Mutating a minibinder against a recombinase family protein

The surface covered by the binder was largely hydrophobic: a helical face rich in methionine, with a short strand and a loop along one edge. It belonged to the target, a recombinase family protein from Gammaproteobacteria. The binder was a 65-residue minibinder that laid two helices across it.

Target sequence: MSAQIGYIRVSSVLQNTERQLLNVELDKIFEDKCSGKDTERPALKQLLEYAREGDVVHCHDISRMARNTEDLLRLVKDFNADGITLKFHKENFIFDGTNNPMQQLMLTMLGGIYQFERTMNWFN

Starting binder sequence: MTEFQQILAQRISLIEMLQKAYNKGKKAGAPKAALQTLQSRIDLLEALKAESEPEVEEEERENNQ

In silico complex, binder last:
């Protein structure tokens, strides 16, 4: 029986009253209080240790979990390698580790954004 | 139906992310060739979106023909 796990991130600068995952029935919620740029995500690390093969991790949007496109691609790879599905509700992205054409298209387009961002770093 | 609508929403979200990267890059003075590469990907997704959408949108609008 798979667990439905929530990941929430709120800014530590502002007490966040944003409504994240309100309409999703979750078995457990992990929350970090940090900015989107912070590399330290202790609750995300705990989530990775808690989640098991077959579990589904829910996040409101990509910016809550990933600092940039490279980070997103690494998180997807890590979750899917452990058999964990990752779902972003705002973007409607589901990454379950299967080689279906829609996930391949999503990963290809995200890879393209990543490569473009690398190009911009060289010109800055 | 739900699966099809999910796929459509995913394509819309991808287009939005590519457009955001394009706009940010253009404002930052990105090379024209790099912007054209992003535009080509946007154009591909728009073409795929249009090919997959027509009947679903007509049904949702309750069209009288």
């Amino acid at each position: 029986m798979s667990a439905q796990i929530g990941y929430i991130r709120v800014s530590s600068v502002l007490q966040n009253t944003e409504r994240q995952l309100l309409n999703v029935e979750l078995d457990k919620i992990f929350e970090d209080k940090c900015s989107g740029k912070d590399t330290e995500r202790p609750a995300l690390k705990q989530l990775l240790e808690y989640a098991r093969e077959g579990d589904v991790v829910h996040c409101h949007d990509i910016s809550r979990m990933a600092r940039n496109t490279e980070d997103l691609l690494r998180l997807v790879k890590d979750f899917n390698a452990d058999g964990i599905t990752l779902k972003f509700h705002k973007e409607n992205f589901i990454f379950d580790g299967t080689n279906n054409p829609m996930q391949q298209l999503m990963l290809t387009m995200l890879g393209g954004i990543y490569q473009f961002e690398r190009t911009m770093n060289w010109f800055n | 139906m739900t699966e099809f609508q999910q796929i459509l929403a995913q394509r819309i979200s991808l287009i939005e992310m590519l457009q955001k990267a394009y706009n940010k890059g253009k404002k930052a003075g990105a090379p024209k060739a790099a912007l054209q590469t992003l535009q080509s990907r946007i154009d591909l997704l728009e073409a795929l979106k249009a090919e997959s959408e027509p009947e679903v949108e007509e049904e949702e609008r309750e069209n009288n023909q």

All structures and outcomes described here were computed, and none was measured. Each step mutated the parent, meaning the best design so far, and was compared with it.

The first step combined L38F and L48M in the binder's second helix. Leu38 rested on the target's Phe116, while Leu48 only grazed its Leu105. Carrying both mutations, the binder was predicted to bind far worse than the parent. No reliable bound structure emerged. A bulky ring may have crowded Phe116, but the two effects could not be separated.

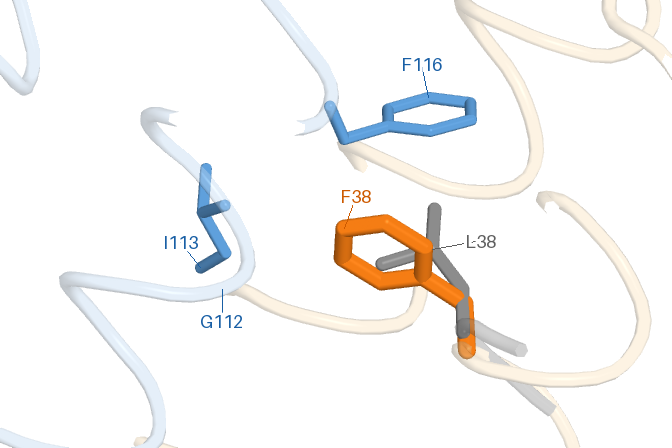
Close-up of L38F beside the target's Gly112, Ile113 and Phe116, with the old side chain gray, the new one orange and target residues blue. Here and below, any dashes link polar atoms that lie close in one sampled model; the description keeps to bonds found in a majority of the models.

Step two was Q10L, in the first helix. Gln10 hydrogen-bonded to the backbone of the target's Asn92 and packed against Asn92, Phe93, Met102 and Met106. According to the prediction, the Q10L variant bound the target far worse than the parent, and its placement became uncertain. A leucine side chain cannot form hydrogen bonds, so it probably removed a polar anchor at the strand.

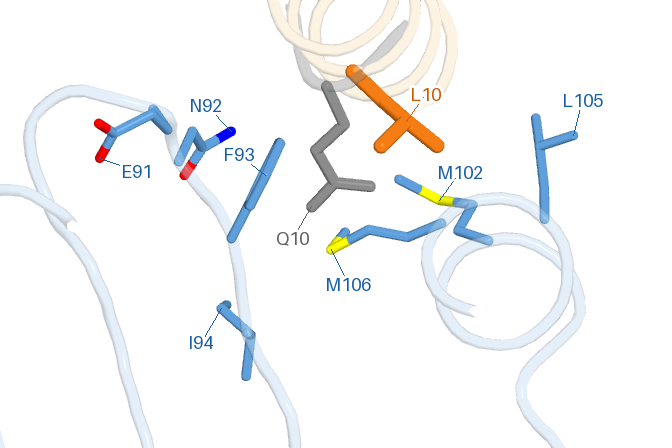
Close-up of Q10L with target residues including Asn92, Phe93, Met102 and Met106.

Step three, A47R, changed a second-helix alanine that had no lasting contact with the target. I'd call A47R neutral for predicted binding, and it was not kept. Arg47 also stayed clear of the target, which likely explained the tolerance, although the binder's Leu18 picked up a contact with the target's Met109.

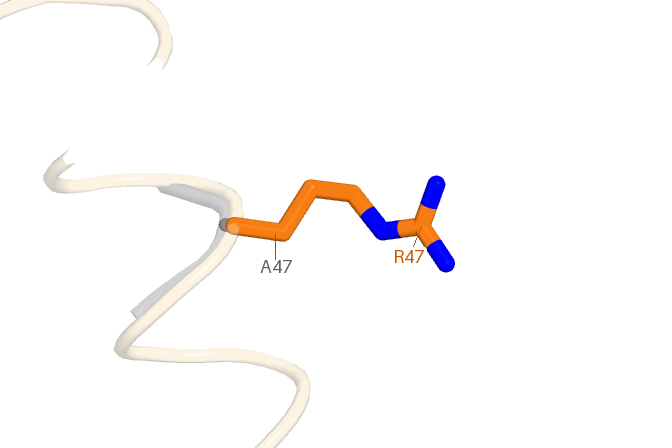
Close-up of A47R, with no target residue near enough to be drawn.

Step four paired Q6K with L38D. Gln6, in the first helix, made no regular contact, whereas Leu38 lay against the target's Phe116. The pair, compared with the parent, was predicted to reduce affinity sharply and gave no trustworthy complex. Burying a charged aspartate against an aromatic ring is costly, making L38D the likelier cause, though it was not tested alone.

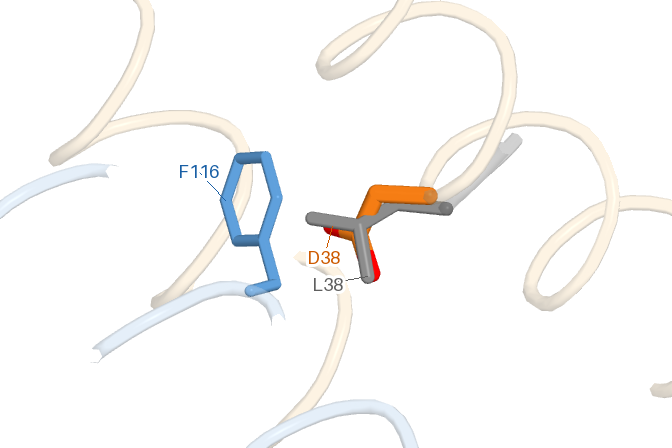
Close-up of L38D and the target's Phe116.

Step five was A30L, in the loop between the binder's helices, where Ala30 nestled against the target's Phe116 and Met120. Carrying A30L, the binder was expected to bind far worse than the parent. It could not be positioned with confidence. The site may have had room for little more than alanine's methyl group.

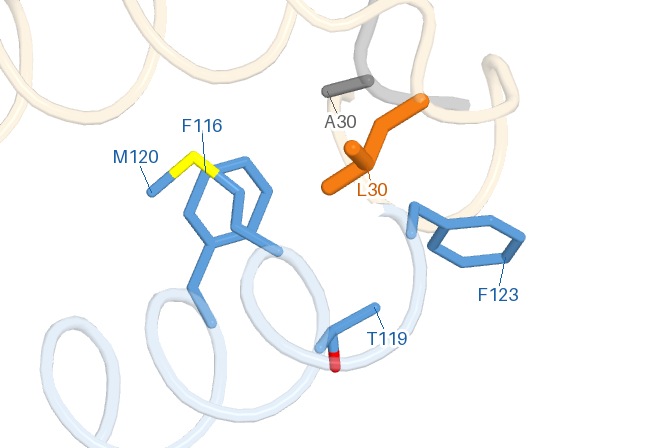
Close-up of A30L with the target's Phe116, Thr119, Met120 and Phe123.

Step six, L18K, replaced a first-helix leucine that touched the target's Ile113. The prediction had the L18K variant binding far worse than the parent, with no dependable arrangement of the two proteins. Lysine presumably brought a charge onto a greasy patch that could not compensate for it.

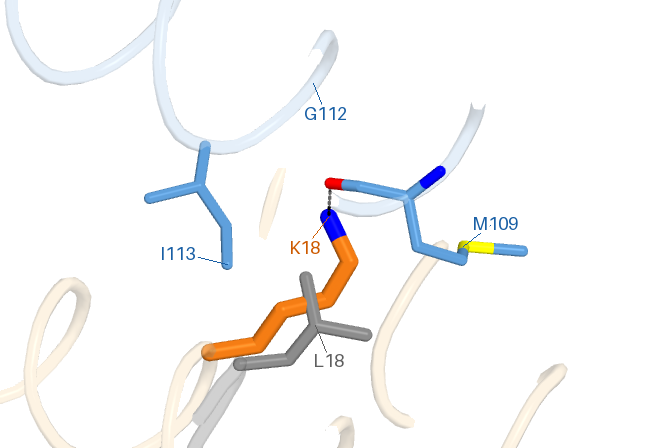
Close-up of L18K with the target's Met109, Gly112 and Ile113.

Step seven combined A28F with L38F. Ala28, at the end of the first helix, brushed the target's Met120, and Leu38 sat on Phe116. I'd call this pair a heavy loser for predicted binding, and the binding geometry was again unresolved. Both variants containing Phe38 had now fared badly, which cast suspicion on it without isolating it.

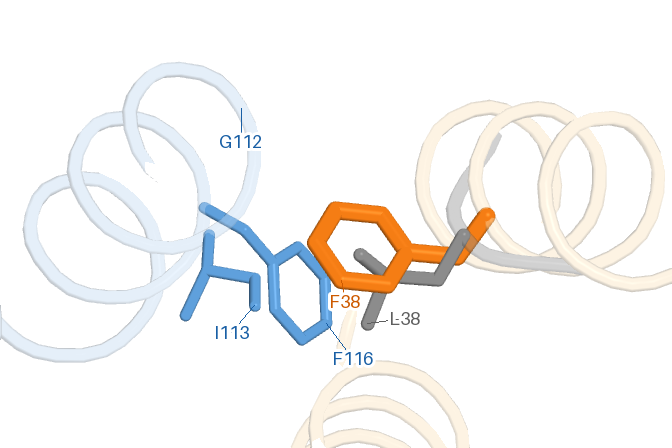
Close-up of L38F with the target's Gly112, Ile113 and Phe116.

Step eight was L44Y, in the second helix, where Leu44 only just reached the target's Met109. L44Y, compared with the parent, was predicted to enhance affinity, and this variant became the new parent. Tyr44 packed properly against Met109. Its longer, flat side chain probably closed a gap, and aromatic rings pair well with methionine's sulfur.

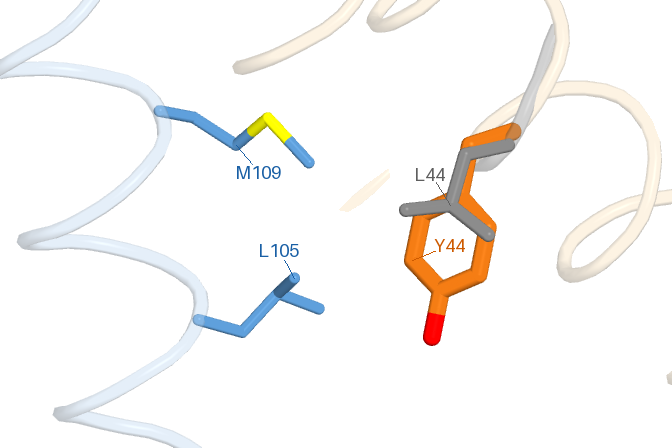
Close-up of L44Y with the target's Leu105 and Met109.

Step nine, I7T, changed a first-helix isoleucine that leaned on the target's Met102. Carrying I7T, the binder was predicted to bind better than the parent, so the mutation joined L44Y. Thr7 touched Met102 only lightly, while the binder's Ala9 gained packing against the target's Asn92, and Leu18 against Met109. The smaller side chain may have let the helix settle differently, but its own contact did not explain the gain.

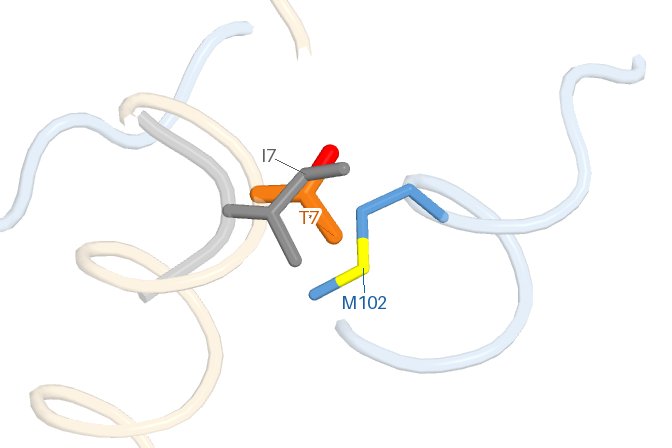
Close-up of I7T and the target's Met102.

Step ten paired L18Y with A34P. In this parent, Leu18 contacted the target's Met109 and Ile113, and Ala34, early in the second helix, contacted Phe116. According to the prediction, the double variant bound worse than the parent, and it was dropped. Both new residues kept those partners, and Tyr18 added a hydrogen bond to the backbone of Met109. The binder's Gln6 and Met17 also gained contacts. However, Ser13 lost its hydrogen bond to the backbone of the target's Glu91, Gln10 lost touch with Met102, and Arg41 with Gly112. Either the larger ring or the rigid proline could have shifted the binder enough to outweigh the gains.

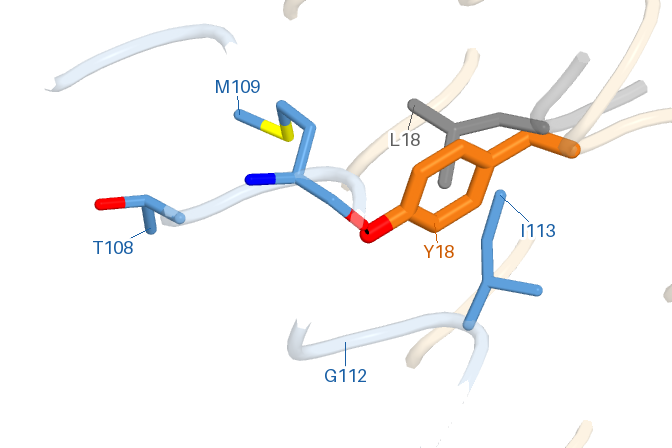
Close-up of L18Y with the target's Thr108, Met109, Gly112 and Ile113.

Step eleven combined R11Y and S40D. Arg11, in the first helix, skimmed the target's Met102, and Ser40, in the second, had no persistent contact. I'd call the pair a winner for predicted binding, and both mutations were carried forward. Tyr11 packed against Met102 and Leu105, while Asp40 remained out of contact and the binder's Leu18 let go of Met109. A ring plausibly suited these nonpolar partners better than a charged arginine, though no variant separated its contribution from that of Asp40.

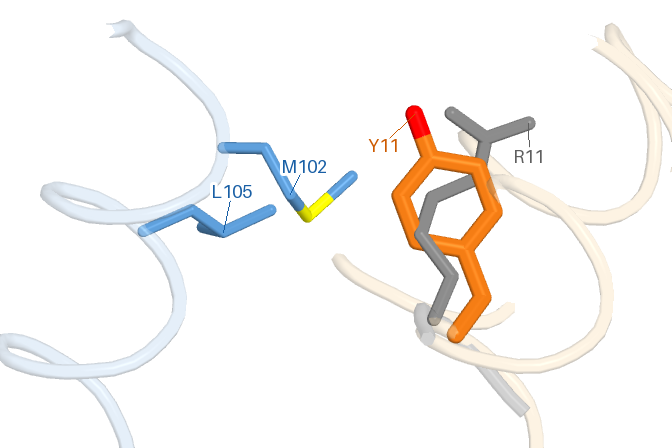
Close-up of R11Y with the target's Met102 and Leu105.

Step twelve was R41N, in the second helix, where Arg41 lay across the target's Met109 and Gly112. R41N was predicted to roughly preserve the parent's affinity and was not adopted. Asn41 still reached Met109 but no longer Gly112, suggesting that neither arginine's length nor its charge mattered much here.

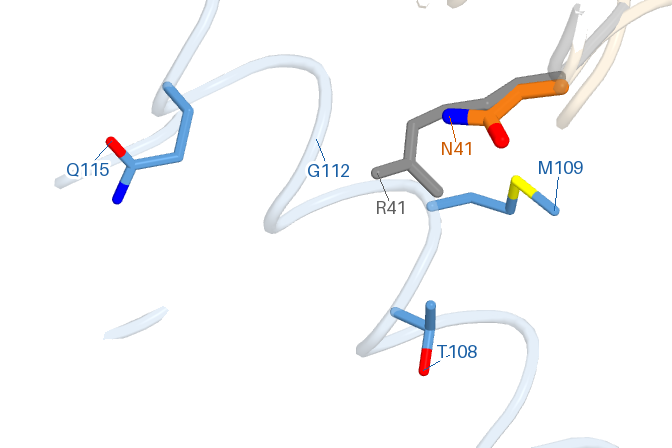
Close-up of R41N with the target's Thr108, Met109, Gly112 and Gln115.

Step thirteen, M1L, changed the binder's first residue, which had glancing contact with the target's Asn92. Carrying M1L, the binder was expected to bind much like the parent, which stayed in place. Leu1 made no consistent contact, so the original touch at this chain end had probably contributed little.

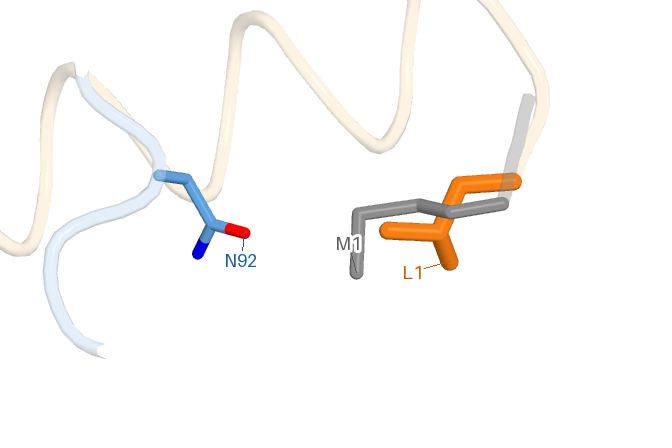
Close-up of M1L and the target's Asn92.

Step fourteen paired Q10R with N64G. Gln10 held its hydrogen bond to the backbone of the target's Asn92 and packed against Asn92, Phe93 and Met102. Asn64, near the binder's far end, did not engage the target. According to the prediction, this variant bound about as well as the parent, and neither mutation was kept. Gly64 stayed off the interface, while Arg10 reproduced both the hydrogen bond and the packing. Set beside Q10L, this suggested that the position needed a long side chain able to donate a hydrogen bond.

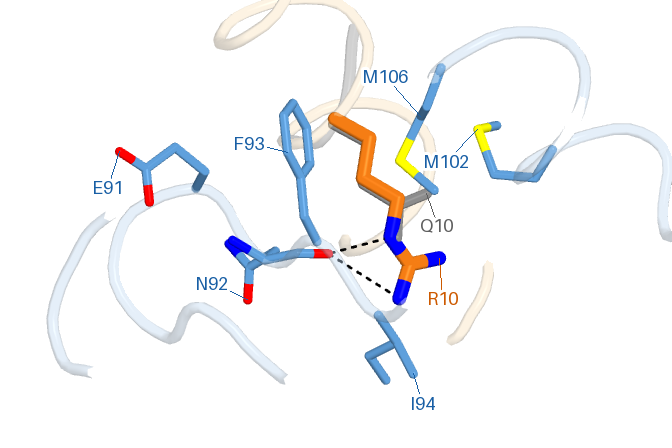
Close-up of Q10R with target residues including Asn92, Phe93 and Met102.

Step fifteen combined Y11G and L14M in the first helix. Tyr11 covered the target's Met102 and Leu105, and Leu14 sat among Phe93, Met106 and Met109. I'd call the combination a major loser for predicted binding, with no credible bound structure. Glycine removes the ring and tends to destabilize helices, while methionine is shaped differently from leucine. Either could have been responsible.

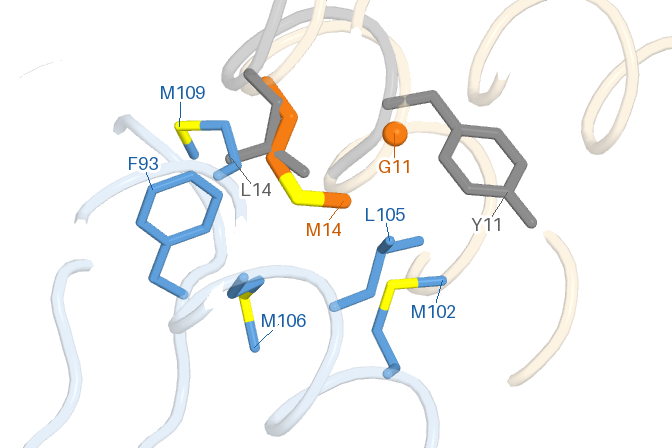
Close-up of L14M and Y11G with the target's Phe93, Met102, Leu105, Met106 and Met109.

Step sixteen, L14V, changed only the leucine lodged among the target's Phe93, Met106 and Met109. L14V, compared with the parent, was predicted to reduce affinity greatly and was discarded. Val14 kept the same partners, but the binder's Tyr11 lost contact with Leu105. Valine is shorter and less comfortable in a helix, so it may have filled the site poorly, though the contacts alone hardly explained so large a drop.

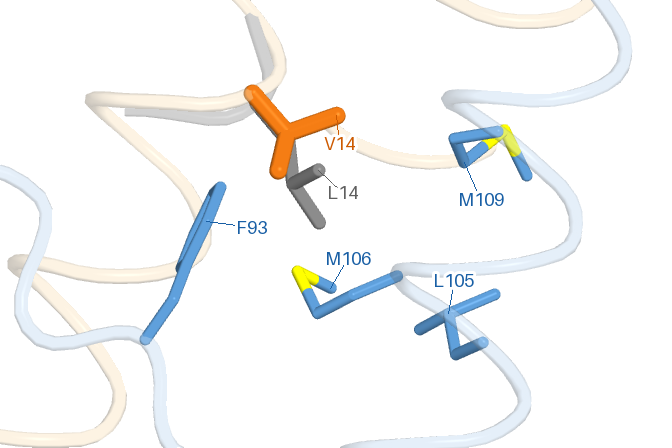
Close-up of L14V with the target's Phe93, Leu105, Met106 and Met109.

The best design overall came from step eleven and carried I7T, R11Y, S40D and L44Y. It was predicted to bind far better than the starting binder, with a confidently modelled interface.

Final binder sequence: MTEFQQTLAQYISLIEMLQKAYNKGKKAGAPKAALQTLQDRIDYLEALKAESEPEVEEEERENNQ

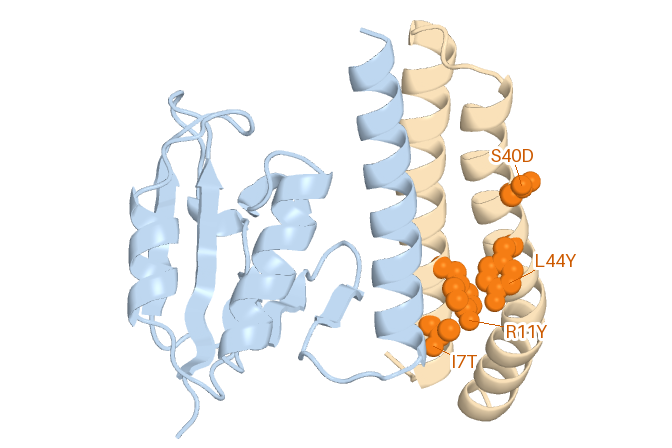
The whole final complex, with the target pale blue, the binder pale orange and the side chains that differ from the start as orange spheres.

The predictions favored a binder that covered this target's hydrophobic face with closely fitting side chains. At the center, the binder's Leu14, Met17 and Leu18 together met the target's Ile62, Phe93, Met106, Met109, Leu110 and Ile113. At one end, Ala30, Ala34, Leu35 and Leu38 gathered around the target's Phe116. At the other, Gln10 and Ser13 hydrogen-bonded to the backbone of the target's Asn92 and Glu91, with arginine an apparent substitute at position 10.

The predicted gains came where contact had been slight or could be eased: tyrosine at binder position 44 against the target's Met109, the smaller threonine at 7 beside Met102 and, alongside S40D, tyrosine at 11 against Met102 and Leu105. Positions 1, 41, 47 and 64 tolerated the mutations tried. The predictions argued against leucine at 10 or 30, valine at 14 and lysine at 18. Less certainly, because those mutations came in pairs, they also argued against a ring or a negative charge at 38.